Minibinder design against RNA 2',3'-cyclic phosphodiesterase

The binder covers a surface of RNA 2',3'-cyclic phosphodiesterase, from Pseudomonadota, made mostly of strands and the loops around them. Aromatic and glycine-rich patches lie there among charged side chains.

Target sequence: MSGNEVAQQHRLFFALRPTPGAVQAIVAARQQACERHGLKGRPVAAERLHVTLHWLADHDEFPRALCDAACAAGAKLAAEPFDVRFDQVGSIGGARDPGPLVLSGGENLAALRRFQRALGDEMKAAGIGHYARSHFKPHVSLLYPGVYVAREAIEPLEWRVDELLLIDSHVGKSVHEVLGRWPLLQRQGALAW

Starting binder, 63 residues: EPVDFSDYPGDSLEWFFDNHGPKRFARLFAESFASDGGAGNFSIAQLEKALRLLKRARRKKRR

A model of the two together, with the target as the first chain:
């Protein structure tokens, strides 16, 4: 059995996408951080900016059974829209081994953490719970500068999350294919009692 | 502060491996496993990707 030369894989993940206005604010914040710190590196394309909730691995062949189970989990998730607030920028990793520059947040991401956990519970019910992450650090990857930037406060970036996505990133092609899309619905009984 | 391997989603894992090399990648993995949470720090996706990256380095070394 010879090894496969895998140039293109299917990277499946559940994600949230920023609104168009949030994308513009993210790009501006990234530019400002790059100017403040003299950063170089290829930016994440605007159409690929996202928050990953659960990574379902990379696959040599399209994983139809996994995709079906993931879609079942996404369809069963019952959640209303919620706000996110990212108010920090800095490197993942440490000074000796820096990762990408990301947006991150503190205490005001509780709704996002609850949403990610609820999705993980539906993944368990659908038989794919082994992909669910229990240690969730929400972030938006901005660029890969190869240098460490200590976390710092920024003007908060906020948007309303109203949609869950399942994405195949088609590794090597710079393409995000939407495999599933589930709007988060305000119940029509949003009665104020 | 020790680097937490769980902070690296798939494209970040591949970037880290390519940018820092397999030795530092393996150290990061080991440190993350030894940190708070232990084996709970890892999804199946992270373990599978780590194995693929290390296998890629092994093939290149043989040439």
């Amino acid at each position: 059995m010879s090894g496969n030369e895998v140039a293109q894989q299917h990277r499946l993940f559940f994600a949230l996408r920023p609104t168009p206005g949030a994308v513009q604010a993210i790009v501006a914040a990234r530019q400002q951080a790059c100017e403040r710190h003299g950063l170089k590196g290829r930016p994440v394309a605007a159409e690929r900016l996202h928050v990953t909730l659960h990574w379902l691995a990379d696959h040599d062949e399209f994983p139809r059974a996994l995709c079906d189970a993931a879609c079942a989990a996404g369809a069963k998730l019952a959640a209303e829209p919620f706000d996110v607030r990212f108010d920090q920028v800095g490197s993942i990793g440490g000074a000796r081994d820096p990762g990408p520059l990301v947006l991150s947040g503190g205490e005001n991401l509780a709704a996002l953490r609850r949403f990610q956990r609820a999705l993980g519970d539906e993944m368990k019910a659908a038989g794919i719970g082994h992909y669910a992450r229990s240690h969730f650090k929400p972030h938006v990857s901005l660029l890969y500068p190869g240098v460490y930037v200590a976390r710092e406060a920024i003007e908060p970036l906020e948007w309303r999350v109203d949609e869950l996505l399942l994405i195949d990133s088609h590794v090597g092609k710079s393409v995000h294919e939407v495999l599933g899309r589930w709007p988060l619905l305000q119940r029509q009984g949003a009665l104020a009692w | 502060e020790p680097v937490d391997f769980s902070d690296y989603p798939g494209d970040s894992l591949e970037w880290f491996f390519d940018n820092h090399g397999p030795k530092r990648f393996a150290r990061l993995f080991a440190e993350s496993f030894a940190s708070d949470g232990g084996a709970g720090n890892f999804s199946i996706a992270q373990l599978e990707k780590a194995l693929r990256l290390l296998k890629r380095a092994r093939r290149k070394k043989r040439r």

All structures and binding outcomes here are computed, and none has been checked by experiment. Each mutant makes one swap in the template, meaning the best design so far, and a swap is carried forward only where stated.

R24Y replaces an arginine in the binder's second helix that grazes target R96 and D97. Introduced into the binder, it gives a lower predicted affinity. The mutant cannot be placed on the target with confidence, so the cause is unclear, though a flexible, positive side chain may suit the acidic D97 better than a ring does.

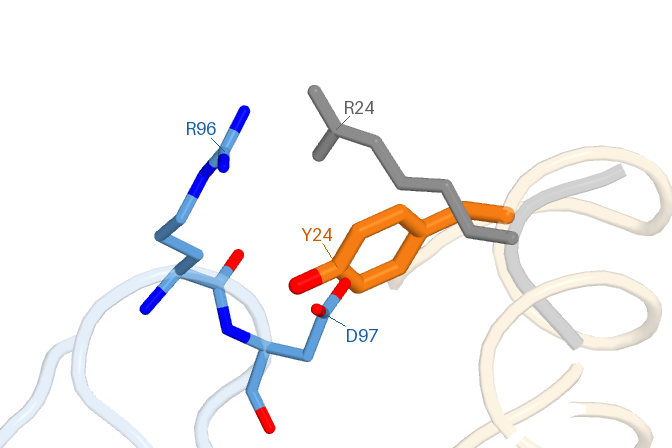
R24Y laid onto the template's pose near target R96 and D97, with the old side chain gray, the new one orange and target residues blue. The close-ups each come from a single predicted structure, whose polar contacts are dashed; the discussion ignores those that don't recur across predictions.

W15M changes a first-helix tryptophan that lies against target G99, Y144 and G146. There is reason to expect weaker binding. No reliable bound arrangement emerges. Glycines leave backbone exposed for a broad, flat ring to cover, which methionine probably does poorly.

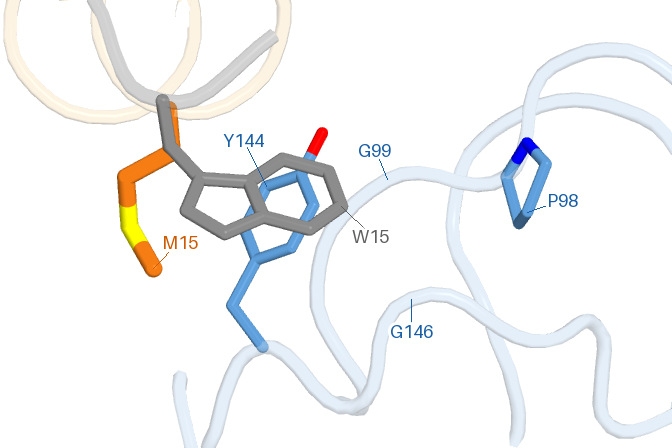
W15M with target P98, G99, Y144 and G146.

R59G removes a side chain late in the third helix that has no lasting contact with the target. Once the swap is made, the binder is predicted to bind as before. Glycine makes no steady contact either, suggesting that the position lies outside the interface.

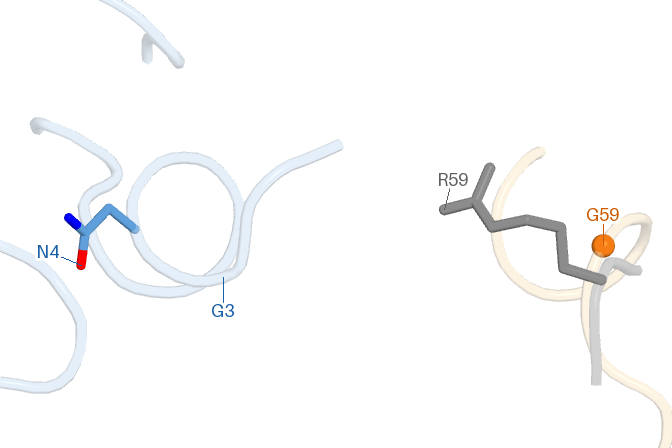
R59G with target G3 and N4.

A45I enlarges a third-helix alanine that rests on target W55 and A57. It probably impairs binding, according to the prediction. The mutant's placement is uncertain, but a plausible reason is that the helix sits too close to the target to admit a branched side chain.

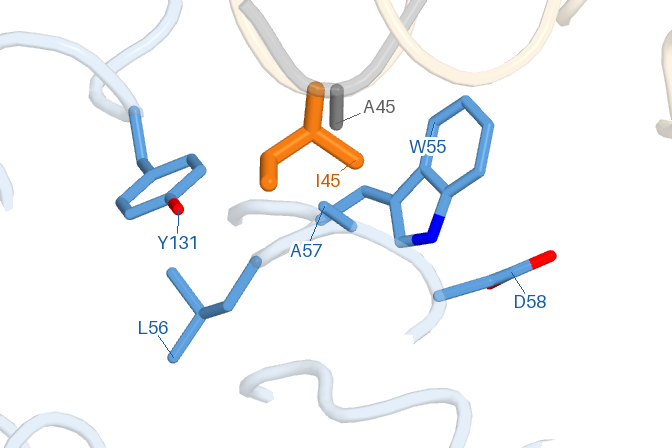
A45I laid onto the template's pose, with target W55, A57, D58 and Y131.

H20L replaces a first-helix histidine that touches target D97 and P98 and hydrogen-bonds to the P98 backbone. In this mutant, predicted binding is diminished. There is no dependable complex to inspect, but leucine's side chain cannot form that hydrogen bond, which may account for the loss.

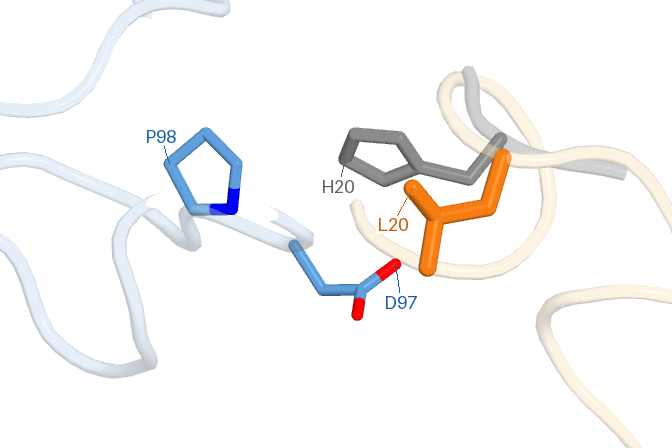
H20L laid onto the template's pose, with target D97 and P98.

I44V trims a third-helix isoleucine lying against target H130 and Y131. The shorter residue gives a computed affinity that is about the same. Valine keeps H130 and loses Y131, so the extra reach appears to contribute little.

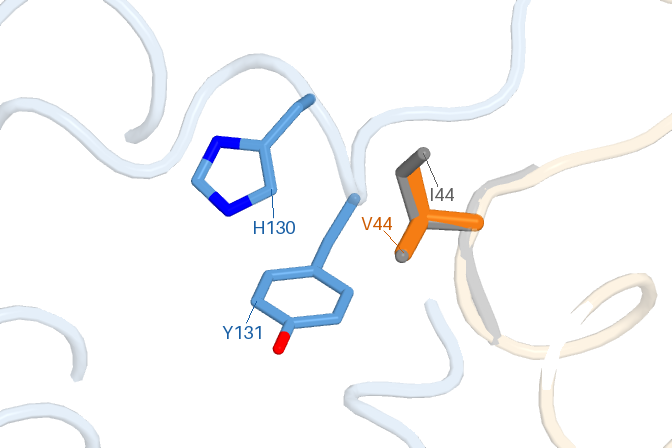
I44V with target H130 and Y131.

Y8W alters the binder's N-terminal loop, where tyrosine covers target I92 and G99 and hydrogen-bonds to the D97 backbone. Stronger binding is expected, and the mutant becomes the template. Tryptophan gives up that bond but spreads across target I92, G93, G99 and P100, and this wider nonpolar fit probably outweighs the loss. Elsewhere, binder S12 gains a hydrogen bond to target Y144.

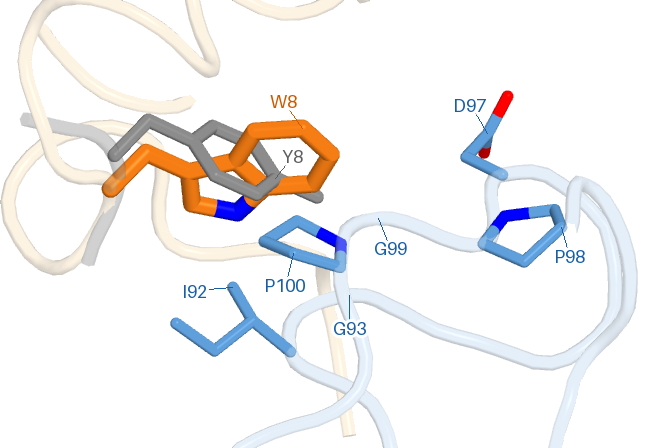
Y8W with target I92, G93, D97, G99 and P100.

W15Y exchanges the first-helix tryptophan, which in this template rests on target Y144 and G146. With the swap in place, the binder is predicted to hold the target more loosely. Tyrosine reaches only Y144, while binder W8 loses target P100 and binder H20 loses its bond to target P98. Together with W15M, this suggests that the site needs the full breadth of tryptophan's ring system.

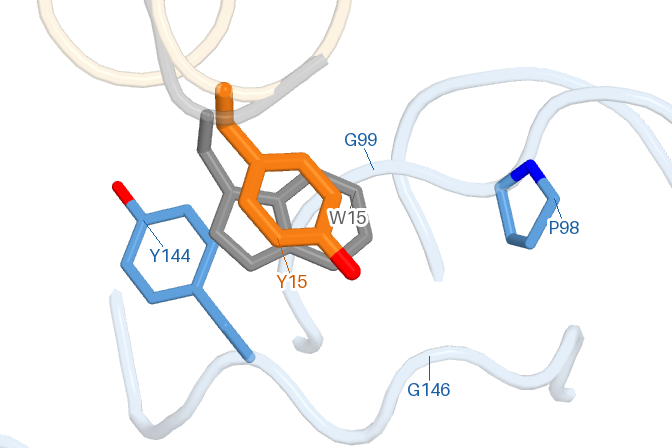
W15Y with target P98, G99, Y144 and G146.

D11E lengthens a first-helix aspartate that hydrogen-bonds to target Y144. It probably makes no difference to modelled binding. Glutamate only brushes target R11 and Y144, but binder E14 gains a salt bridge to R11, which may offset the lost bond.

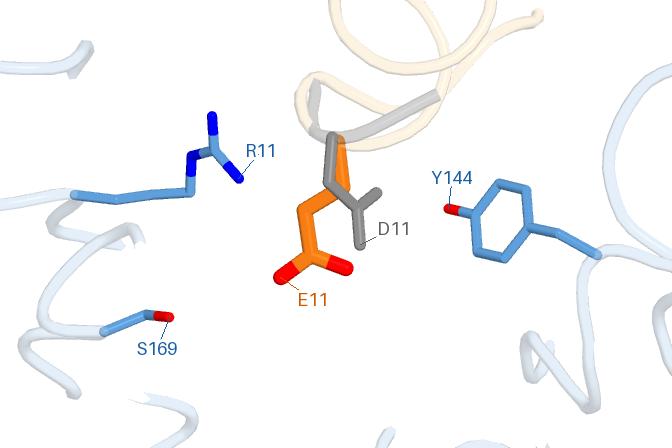
D11E with target R11, Y144 and S169.

P9D replaces a loop proline, just before the first helix, that sits against target I92 and H139. Predicted binding is greatly enhanced, and this mutant becomes the template. Aspartate merely skims target T52, W55 and R133, so its own contacts do not explain the size of the gain. Around it, binder V3 meets target G93, binder L13 meets target W55, and binder D4 takes over from D7 in pairing with target K137, while hydrogen bonds to target Y144 are lost. Removing the rigid proline may let the loop resettle, and a negative charge may suit the nearby R133.

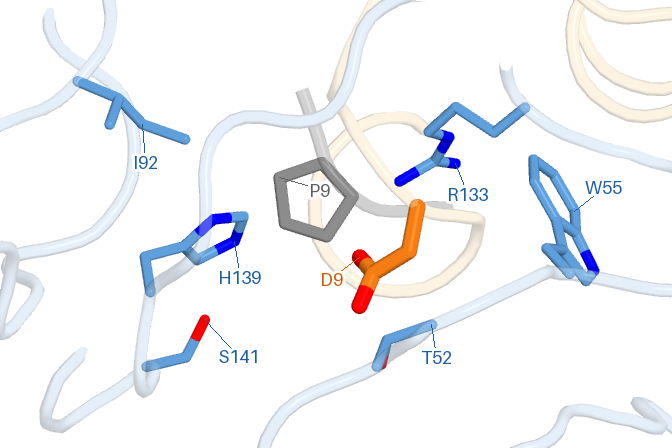
P9D with target T52, W55, I92, R133 and H139.

L28Q makes a polar residue of a second-helix leucine that touches target D97. Introduced into the template, it leaves predicted affinity essentially unchanged. Glutamine touches D97 too, so this contact does not seem to require a hydrophobic side chain.

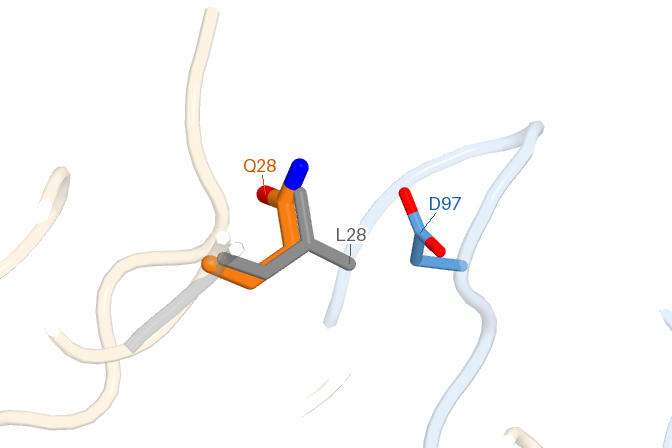
L28Q with target D97.

V3L enlarges a valine in the N-terminal loop that leans on target G93. Binding is expected to be neither stronger nor weaker. Leucine meets the same glycine, and its extra carbon apparently finds nothing more to cover.

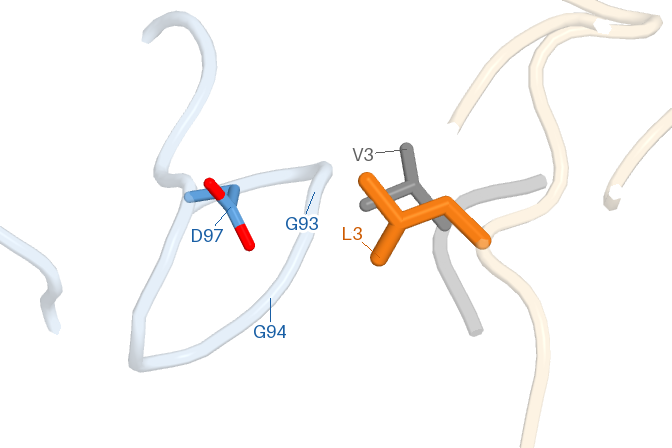
V3L with target G93, G94 and D97.

L28R puts a positive charge in place of the second-helix leucine beside target D97. Once it carries arginine, the binder is modelled as binding much as before. The contact persists and a salt bridge to D97 forms, but the pairing may do little more than repay the cost of taking both charges out of water.

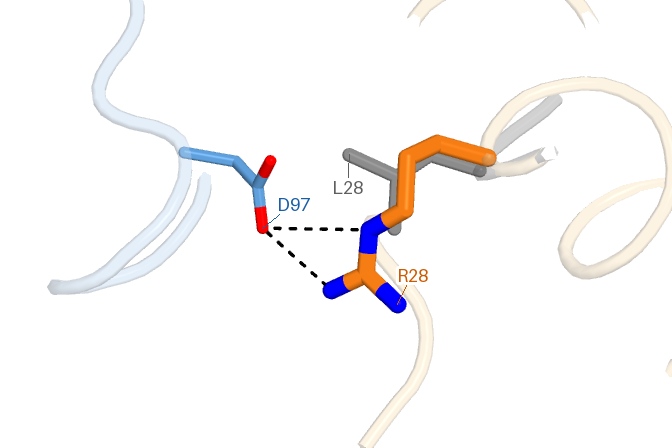
L28R with target D97.

S12Q extends a first-helix serine that rests against target P100. The prediction is that it probably improves binding, and the swap joins the template. Glutamine keeps P100 and adds hydrogen bonds to target H139 and S141, likely because its amide reaches polar groups too distant for serine. Binder D9 also settles against target W55, and binder S43 against target Y131.

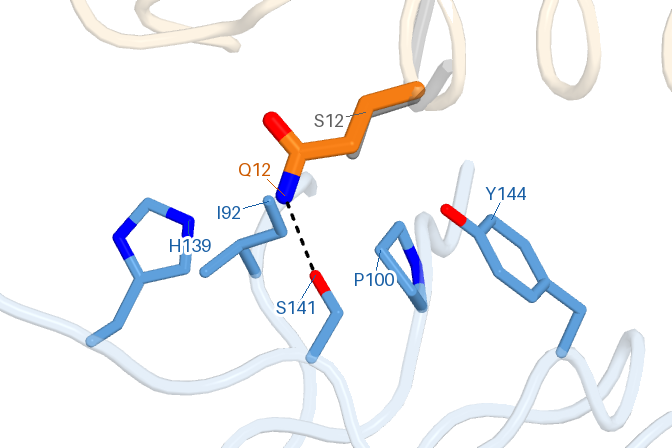
S12Q with target P100, H139 and S141.

D7Q neutralizes an N-terminal loop aspartate that forms a salt bridge with target R133, lies against F136 and K137, and hydrogen-bonds to R133, K137 and H139. In this mutant, computed binding is preserved. Glutamine loses the salt bridge and the H139 bond but adds bonds to the backbone of target S134 and H135, apparently an even trade.

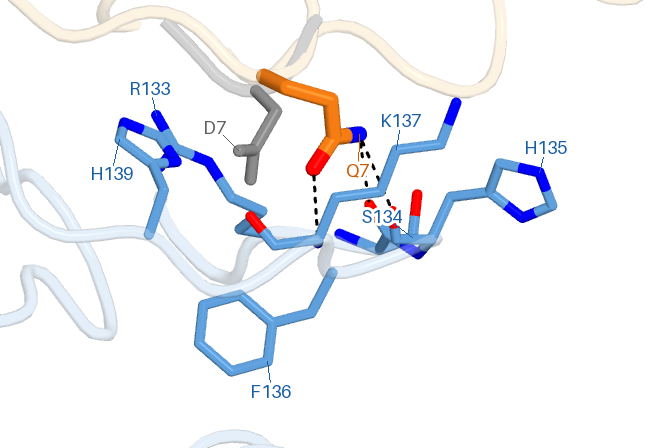
D7Q with target R133, S134, H135, F136, K137 and H139.

D11E is tried on the current template, where the first-helix aspartate forms a salt bridge with target R11. Here it gives a predicted affinity that is conserved. Glutamate pairs instead with target R42 and R48 and lies against Y144. With several arginines nearby, either length of acid seems able to find a partner.

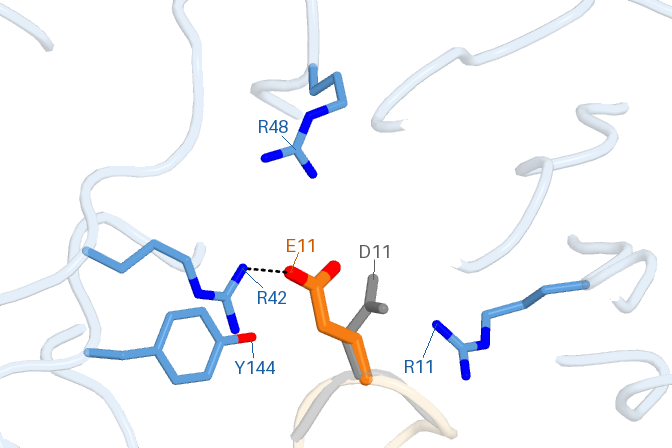
D11E with target R11, R42, R48 and Y144.

E48Q takes the charge off a third-helix glutamate in faint contact with target A57 and Y131. There is reason to expect binding to stay about level. Glutamine is just as peripheral, so the charge probably matters little.

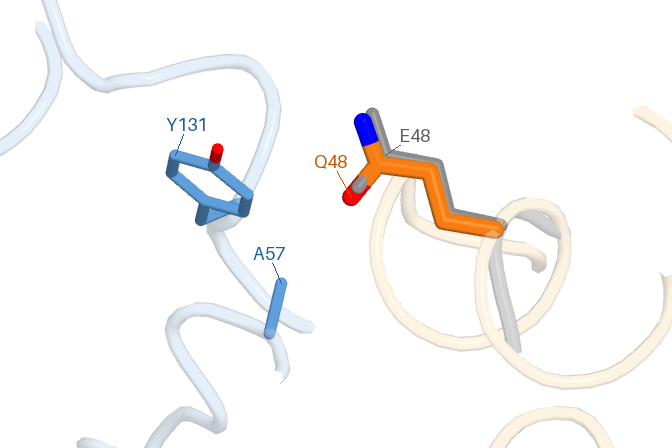
E48Q with target A57 and Y131.

The best design overall carries Y8W, P9D and S12Q. It is predicted to bind far better than the starting binder, and its interface is modelled with confidence.

Final sequence: EPVDFSDWDGDQLEWFFDNHGPKRFARLFAESFASDGGAGNFSIAQLEKALRLLKRARRKKRR

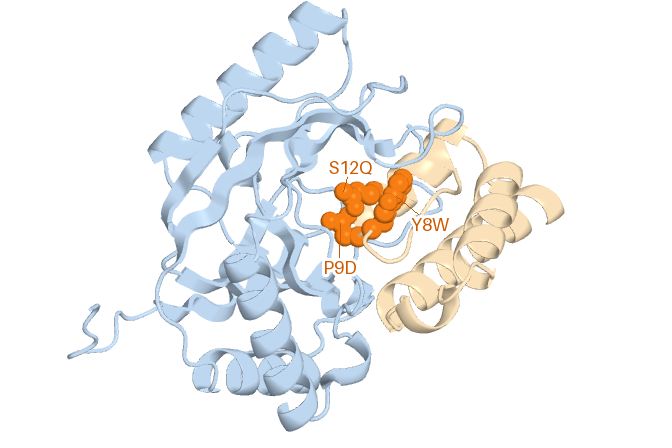
The whole final complex, with the target pale blue, the binder pale orange and the side chains of Y8W, P9D and S12Q as orange spheres.

The predictions favor a binder whose N-terminal loop and first helix fit closely to this target. They favor tryptophan at binder position 8, over target I92, G93 and G99, and at position 15, against target G99, Y144 and G146. Aspartate is strongly preferred to proline at position 9, although flexibility and charge are not tested separately. Polar contacts come from glutamine at 12, reaching target H139 and S141, and histidine at 20, bonding to the backbone of target P98. On the third helix, a small alanine at 45 suits the approach to target W55 and A57.

The predictions argue against smaller side chains at binder position 15, leucine at 20, tyrosine in place of arginine at 24 and added bulk at 45. Binder positions 3, 7, 11, 28, 44, 48 and 59 tolerate the swaps tried, and adding or rerouting a salt bridge, as at 28 and 11, brings no predicted gain by itself.